# A minibinder against the von Hippel-Lindau disease tumor suppressor

The starting design was a 74-residue minibinder that lay with its second helix against the von Hippel-Lindau disease tumor suppressor from Elasmobranchii (sharks and rays). The target sequence may cover only one domain of that protein.

Target: MPEIGNPDGGAGVGRLRSHHSRQNSFVTFCNCTGRSVRPVWINYHGQPETYAEMAAQSGRKMNTFTGHPWMFRDAISDDRLLVNGHDVFVSPPGQVNEIGQPRYIIVKITIPVYTLKERCLQVVRSLVKREDYRNLEIVRSLCDELEDHPQVLKDLQRLQQLAEQEEKSQNLE

Starting design: GRASPDSEDDERARRKIERLLDELEKAEGDPEEANRILAKIIIIILQADDQEDLFYLVAEKARSKGFRLSLLDN

Predicted structure:
């Protein structure tokens, strides 16, 4: 069955975004990491909006809306974290119990399995200021890798491109 | 055919790490110096052909000297 309508995202509006929805979603974000976590809502224009940090090993109940995407980052380093084992969480339809109270589903934030190289870069960045990388007496290629800090906006832009490519592939079939 | 070049490079890296760990102990009152020394140790691991062996060497020496590296808290 063909899908109707190329969604009109227009130039600059990413496919991965919140849509205006009247259906509530009830979630408990659980920071299962030893890091301070920054929740990131992907807004109606496909852009990241930061929410208040969550302390290590803490939980936060959130009322959001069905279909709203969320990402999670290390609050200090902006290192990529996982939510239910994925890069993005899309809020499901909310449910209520027999007396009309919201049922909050558990959504787990975890640390991905970093390569040894990725972890080493993270550690060096935590120990040395960016302006001091040249004082480490390292080859240029490694210095470039150190300077290429994690940024949620870069990762979101990559996810937007992948979503656009995937949509085009499905439409061609 | 290298008779022992990997062994010699590996030994050179191990000796550098041992010296840096000793310097790290002496730098316990100076956080910026300690951070620079730790970064140097991690960079040796990053640039080595045998990263895992050097990582475990650092882990063993750090534990025996009674200090922790954030790399080890992986």
């Amino acid at each position: 069955m063909p899908e109707i309508g190329n969604p009109d995202g227009g130039a600059g509006v990413g496919r991965l975004r919140s849509h205006h929805s009247r259906q509530n979603s009830f979630v408990t974000f659980c920071n299962c990491t030893g890091r301070s976590v920054r929740p990131v809502w992907i807004n109606y224009h496909g852009q990241p909006e930061t929410y208040a940090e969550m302390a290590a090993q803490s939980g936060r109940k959130m009322n959001t809306f069905t279909g709203h995407p969320w990402m999670f980052r290390d609050a200090i380093s902006d290192d990529r974290l996982l939510v239910n084992g994925h890069d993005v969480f899309v809020s499901p339809p909310g449910q209520v119990n027999e007396i009309g109270q919201p049922r909050y589903i558990i959504v787990k934030i975890t640390i991905p399995v970093y390569t040894l190289k990725e972890r080493c870069l993270q550690v060096v960045r935590s120990l040395v200021k960016r302006e001091d990388y040249r004082n480490l007496e390292i080859v240029r290629s490694l210095c470039d890798e150190l300077e290429d800090h994690p940024q949620v906006l870069k990762d979101l832009q990559r996810l937007q491109q992948l979503a656009e490519q995937e949509e085009k592939s499905q439409n061609l079939e | 055919g290298r008779a022992s070049p990997d062994s010699e490079d590996d030994e050179r890296a191990r000796r550098k790490i041992e010296r840096l760990l000793d310097e790290l102990e002496k730098a316990e009152g100076d956080p910026e110096e300690a951070n620079r020394i730790l970064a140097k140790i991690i960079i040796i691991i990053l640039q080595a052909d045998d990263q895992e062996d050097l990582f475990y060497l650092v882990a063993e020496k750090a534990r025996s000297k009674g200090f922790r590296l954030s790399l080890l808290d992986n």

Along binder helix 2, Asn35 and Leu38 touched target Leu127, while Ile42 rested on target Cys120, Val123 and Val124. Binder Ile43 met target loop residues Leu136 and Ile138, Leu46 sat among target Lys117, Cys120, Leu121 and Leu142, and Gln47 also reached Leu142. Phe55 in binder helix 3 lay on target Leu116. From a binder loop, Ser70 made a backbone hydrogen bond to target Arg119, and Leu71 leaned on target Arg119, Cys120 and Val123.

Every structure here, and every gain, loss or lack of effect, was computed rather than measured. Each round changed the incumbent, meaning the best binder so far.

## 1. Asn35→Thr

With Asn35→Thr, computed binding went down sharply. The asparagine had touched target Leu127, but the variant could not be placed reliably on the target. Threonine branches next to the backbone, which may have suited this helical position poorly. The starting design stayed the incumbent.

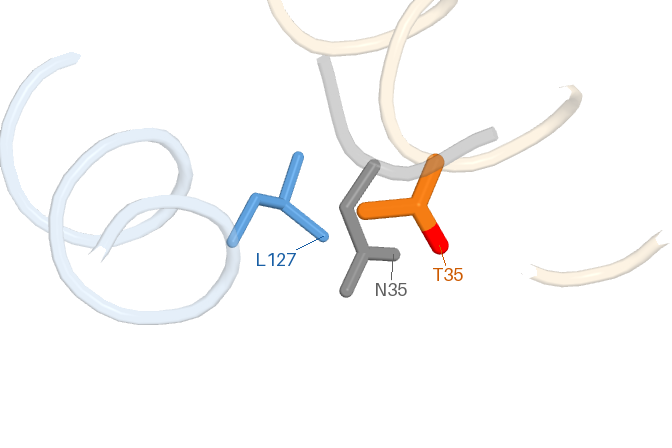
Asn35→Thr beside target Leu127, with the old side chain in gray, the new one in orange and the target in blue. These views use one predicted model apiece and draw its polar contacts as dashes; a bond that most other predictions lack is treated as absent in the text.

## 2. Gln47→Val

Gln47→Val was expected to reduce affinity and was dropped. Glutamine had reached target Leu142, and no dependable complex emerged with valine. A short, branched side chain may have lacked the reach or polarity useful here.

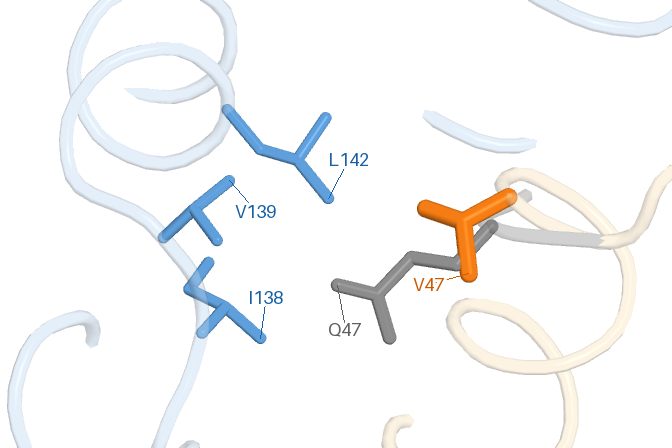
Gln47→Val with target Ile138, Val139 and Leu142.

## 3. Asn35→Phe

The modelled interaction got much weaker with Asn35→Phe. An aromatic ring might seem a natural partner for target Leu127, yet the binder's placement became uncertain. Taken with the threonine result, this suggested that greater hydrophobicity was not what position 35 needed.

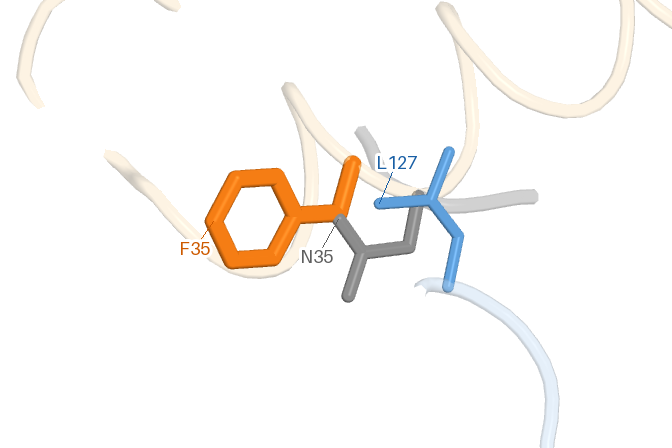
Asn35→Phe next to target Leu127.

## 4. Asn35→Thr/Leu38→Trp/Leu71→Arg

Together, Asn35→Thr/Leu38→Trp/Leu71→Arg lowered computed binding. Binder Asn35 and Leu38 had shared target Leu127, and Leu71 had lain against target Arg119, Cys120 and Val123. The new contacts could not be read with confidence. The loss was smaller than with Thr35 alone, but the effects of the other two changes could not be separated.

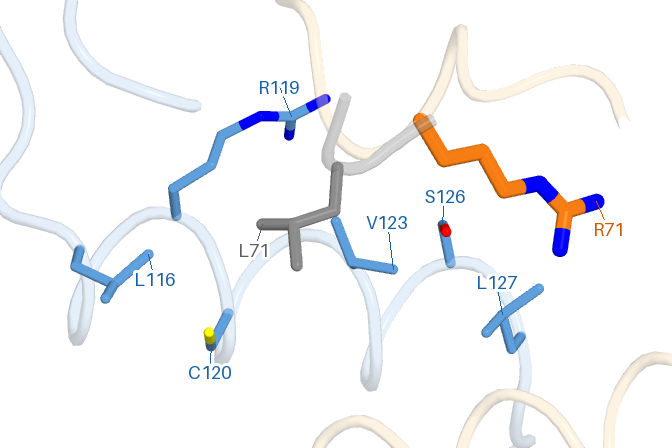
Leu71→Arg, with the variant laid onto the earlier design's pose, near target Arg119, Cys120, Val123 and Leu127.

## 5. Leu38→Val/Leu46→Asn/Leu71→Val

Leu38→Val/Leu46→Asn/Leu71→Val was expected to reduce affinity greatly. No trustworthy arrangement was found. The valines shortened side chains that had reached target Leu127 and Val123, respectively, while asparagine put a polar amide where leucine had met target Leu121 and Leu142. Lost hydrophobic contact was a plausible cause, though no single change could be blamed.

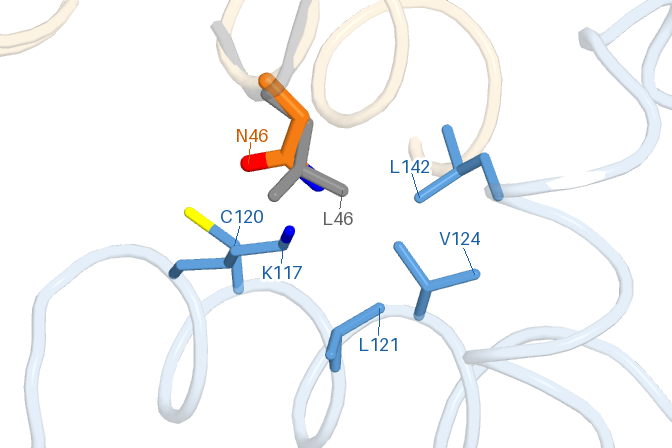
Leu46→Asn, overlaid on the earlier design's pose, among target Lys117, Cys120, Leu121, Val124 and Leu142.

## 6. Leu46→Glu

Computed binding fell steeply with Leu46→Glu. Leucine had nestled among target Lys117, Cys120, Leu121 and Leu142, whereas the variant had no well-defined binding mode. Glutamate could in principle pair with the lysine, but the cost of burying a charge among mostly nonpolar neighbors probably outweighed that.

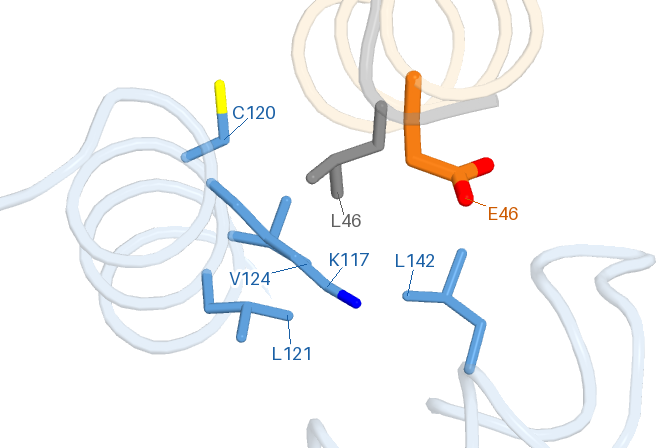
Leu46→Glu, superposed on the earlier design's pose, with target Lys117, Cys120, Leu121, Val124 and Leu142.

## 7. Ile42→Val/Leu46→Asn/Ser70→Asp

The combination Ile42→Val/Leu46→Asn/Ser70→Asp made the modelled interaction far weaker. It trimmed the side chain on target Cys120, Val123 and Val124, made position 46 polar again, and replaced the serine that had hydrogen-bonded to target Arg119. The resulting complex was too uncertain to interpret. Round 6 made the loss of Leu46 a likely contributor, but this variant did not isolate it.

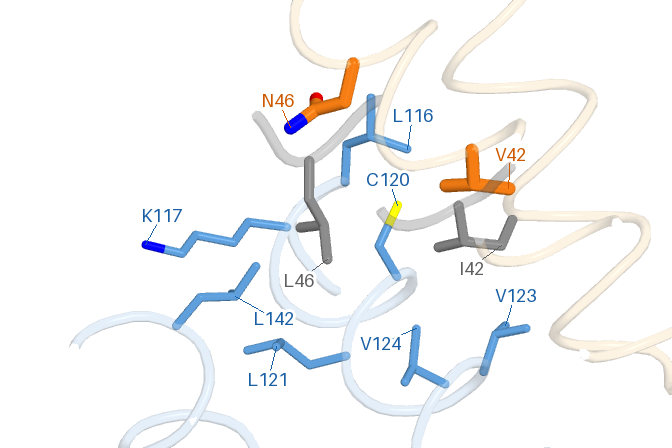
Leu46→Asn and Ile42→Val, laid onto the earlier design's pose, facing target Cys120, Leu121, Val123, Val124 and Leu142.

## 8. Asn35→Asp

Asn35→Asp was expected to enhance affinity, and the variant became the incumbent. Aspartate kept the contact with target Leu127, and binder Ala39 now touched that leucine too. Unlike threonine or phenylalanine, aspartate has nearly the shape of asparagine, so it may have preserved the fit while letting the helix settle. The contacts did not show what its charge contributed.

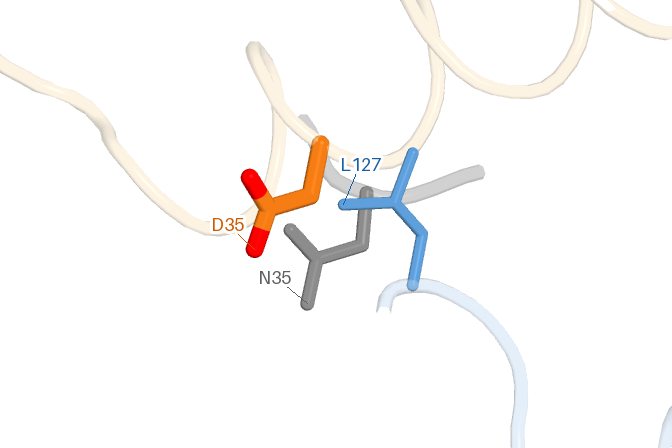
Asn35→Asp alongside target Leu127.

## 9. Gln47→Phe

On the Asp35 incumbent, Gln47→Phe sent computed binding far down. Glutamine had rested on target Ile138 and Leu142 in that design, and the variant could not be positioned with confidence. Since valine had also lost ground, a flexible side chain with a polar tip seemed to suit this spot better than a hydrophobic one, small or large.

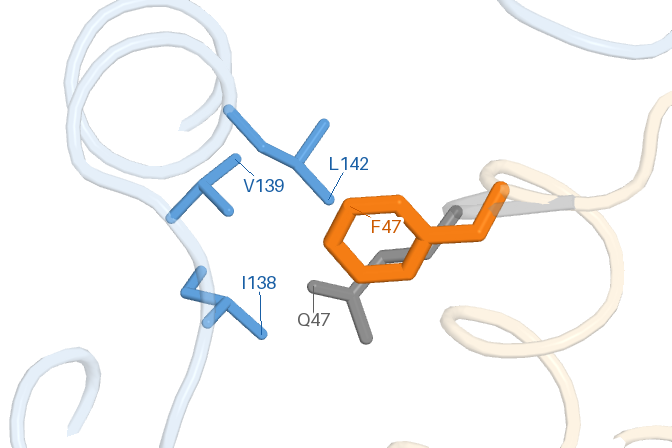
Gln47→Phe near target Ile138, Val139 and Leu142.

## 10. Gln51→Met

The modelled interaction got much stronger with Gln51→Met, which joined Asp35 in the incumbent. From binder helix 3, glutamine had only grazed target Leu116 and Lys117, whereas methionine settled against both. Its flexible, nonpolar chain probably matched the leucine and the hydrocarbon stem of the lysine better than an amide did.

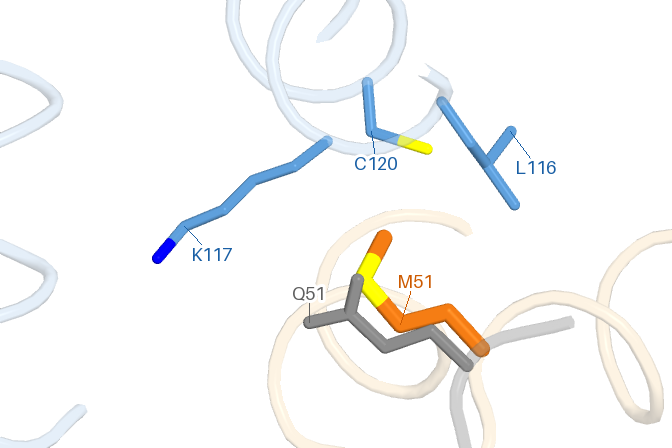
Gln51→Met with target Leu116, Lys117 and Cys120.

## 11. Leu46→Trp

Leu46→Trp was expected to reduce affinity substantially and was not kept. Tryptophan retained target Cys120, Leu121 and Leu142, left Lys117, and reached Val124, Ile138 and Leu146 as the binder shifted. Binder Asp35 and Leu38 came off target Leu127, and Gln47 came off target Leu142. In exchange, Leu38 met target Val123, Phe55 met target Cys120, and Gln47 hydrogen-bonded to the backbone of target Leu136. The bulky ring apparently gained its contacts at the expense of the overall fit.

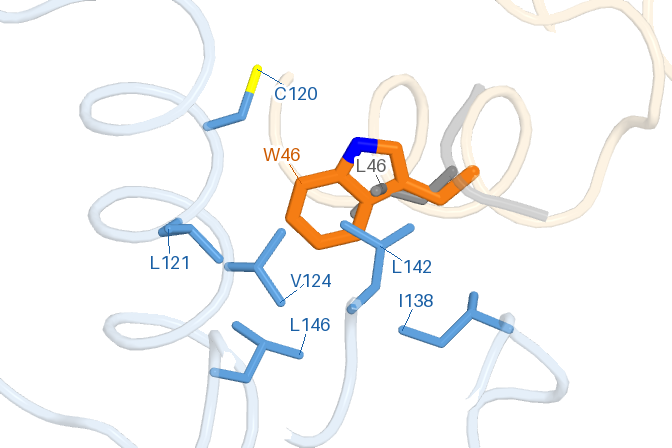
Leu46→Trp, with the old binder laid onto the new pose, among target Cys120, Leu121, Val124, Ile138, Leu142 and Leu146.

## 12. Asp35→Thr

After Asp35→Thr, computed binding went down, so aspartate stayed. Both side chains touched target Leu127, and the contacts did not explain the difference. The result did agree with round 1, where threonine had fared worse than asparagine.

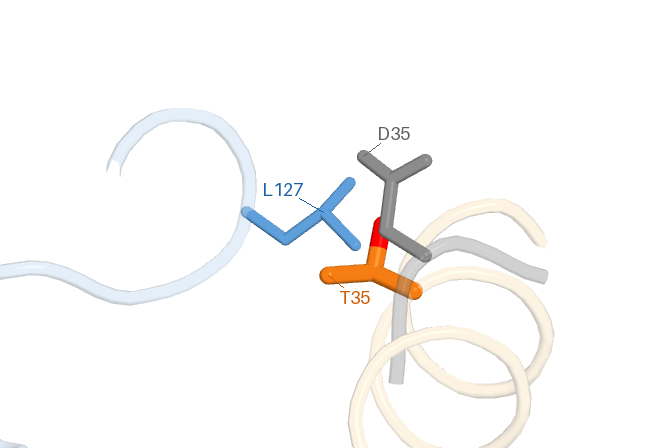
Asp35→Thr beside target Leu127.

## 13. Leu46→Ile

Leu46→Ile weakened the modelled interaction markedly. Isoleucine held on to target Lys117, Cys120 and Leu142 but lost Leu121. New contacts from binder Ile43 to target Ile138 and from binder Glu52 to target Leu116 did not compensate. Because the two side chains are isomers, this site appeared to select for shape as well as hydrophobicity.

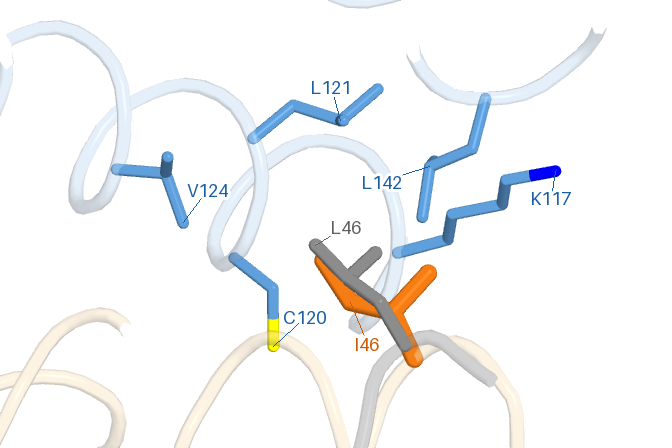
Leu46→Ile amid target Lys117, Cys120, Leu121, Val124 and Leu142.

## 14. Leu38→Lys/Leu46→Phe/Leu71→Phe

A large drop in computed binding followed Leu38→Lys/Leu46→Phe/Leu71→Phe. In the incumbent, Leu38 had touched target Leu127, Leu46 had filled the site around target Leu121, and Leu71 had touched target Val123. The variant gave no reliable complex. Phenylalanine may have crowded its site as tryptophan seemed to, although the other changes could also have mattered.

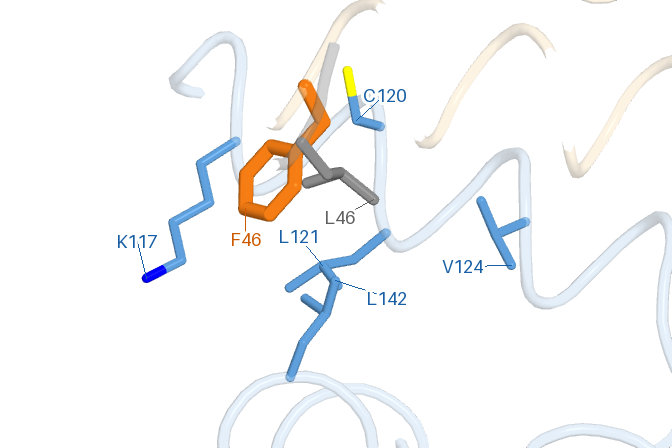
Leu46→Phe with target Lys117, Cys120, Leu121, Val124 and Leu142.

## 15. Lys26→Ala/Ala39→Leu/Leu71→Arg

Computed binding went up with Lys26→Ala/Ala39→Leu/Leu71→Arg, and all three changes were kept. Position 26, in binder helix 1, had no consistent target contact before or after. Leu39 reached target Val124 and Val128, where alanine had touched Leu127. Arg71 traded leucine's contact with target Val123 for one with Leu127 and a backbone hydrogen bond to Arg119.

Elsewhere, binder Ile43 met target Ile138, Glu52 met target Leu116, and Gln47 hydrogen-bonded to the backbone of target Val139, while Leu38 left target Leu127. Fuller coverage of the nonpolar surface may have helped, but no one change could be credited, and Arg71 had also been part of a losing combination in round 4.

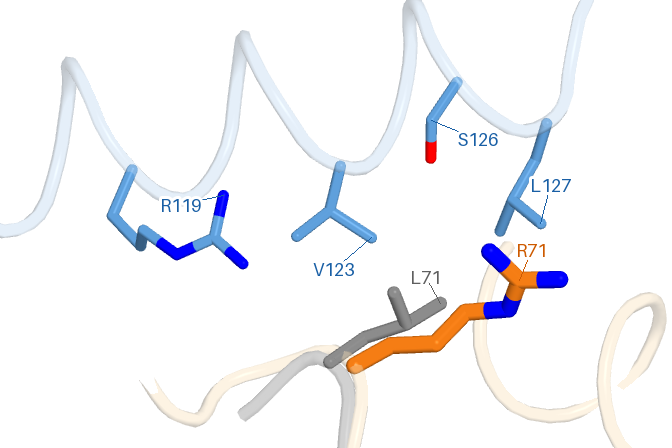
Leu71→Arg near target Arg119, Val123, Ser126 and Leu127.

## The final design and what the target wants

Best design overall: GRASPDSEDDERARRKIERLLDELEAAEGDPEEADRILLKIIIIILQADDMEDLFYLVAEKARSKGFRLSRLDN

This design carried Lys26→Ala/Asn35→Asp/Ala39→Leu/Gln51→Met/Leu71→Arg. Its modelled interaction was far stronger than that of the starting design, and its interface was predicted with confidence.

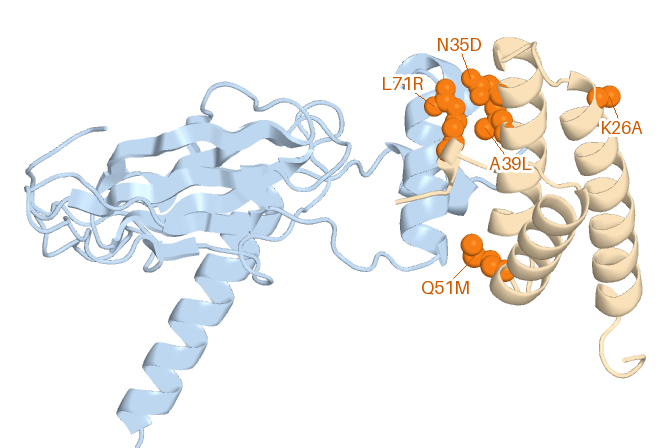
The whole final complex, with the target in pale blue, the binder in pale orange and the side chains that differ from the start as orange spheres.

The predictions favored a hydrophobic face on binder helix 2, with Leu39, Ile42, Ile43 and Leu46 covering target Cys120, Leu121, Val124, Val128, Ile138 and Leu142. At position 46, leucine far outperformed charged, bulky and differently branched replacements. Polar residues were preferred at the ends of that face: a compact aspartate at 35 beside target Leu127, and a glutamine at 47 that could both lie against nonpolar residues and bond to the target backbone.

On helix 3, the predictions favored a flexible, nonpolar methionine at 51 against target Leu116 and Lys117, with binder Glu52 and Phe55 also on Leu116. In the binder's tail, Arg71 and Asp73 made backbone hydrogen bonds to target Arg119, and Asn74 touched target Ile111. Ala26, Leu39 and Arg71 were supported only as a set.

The changes to avoid, by these predictions, were threonine or phenylalanine at 35, valine or phenylalanine at 47, and replacing Leu46, even with something as similar as isoleucine.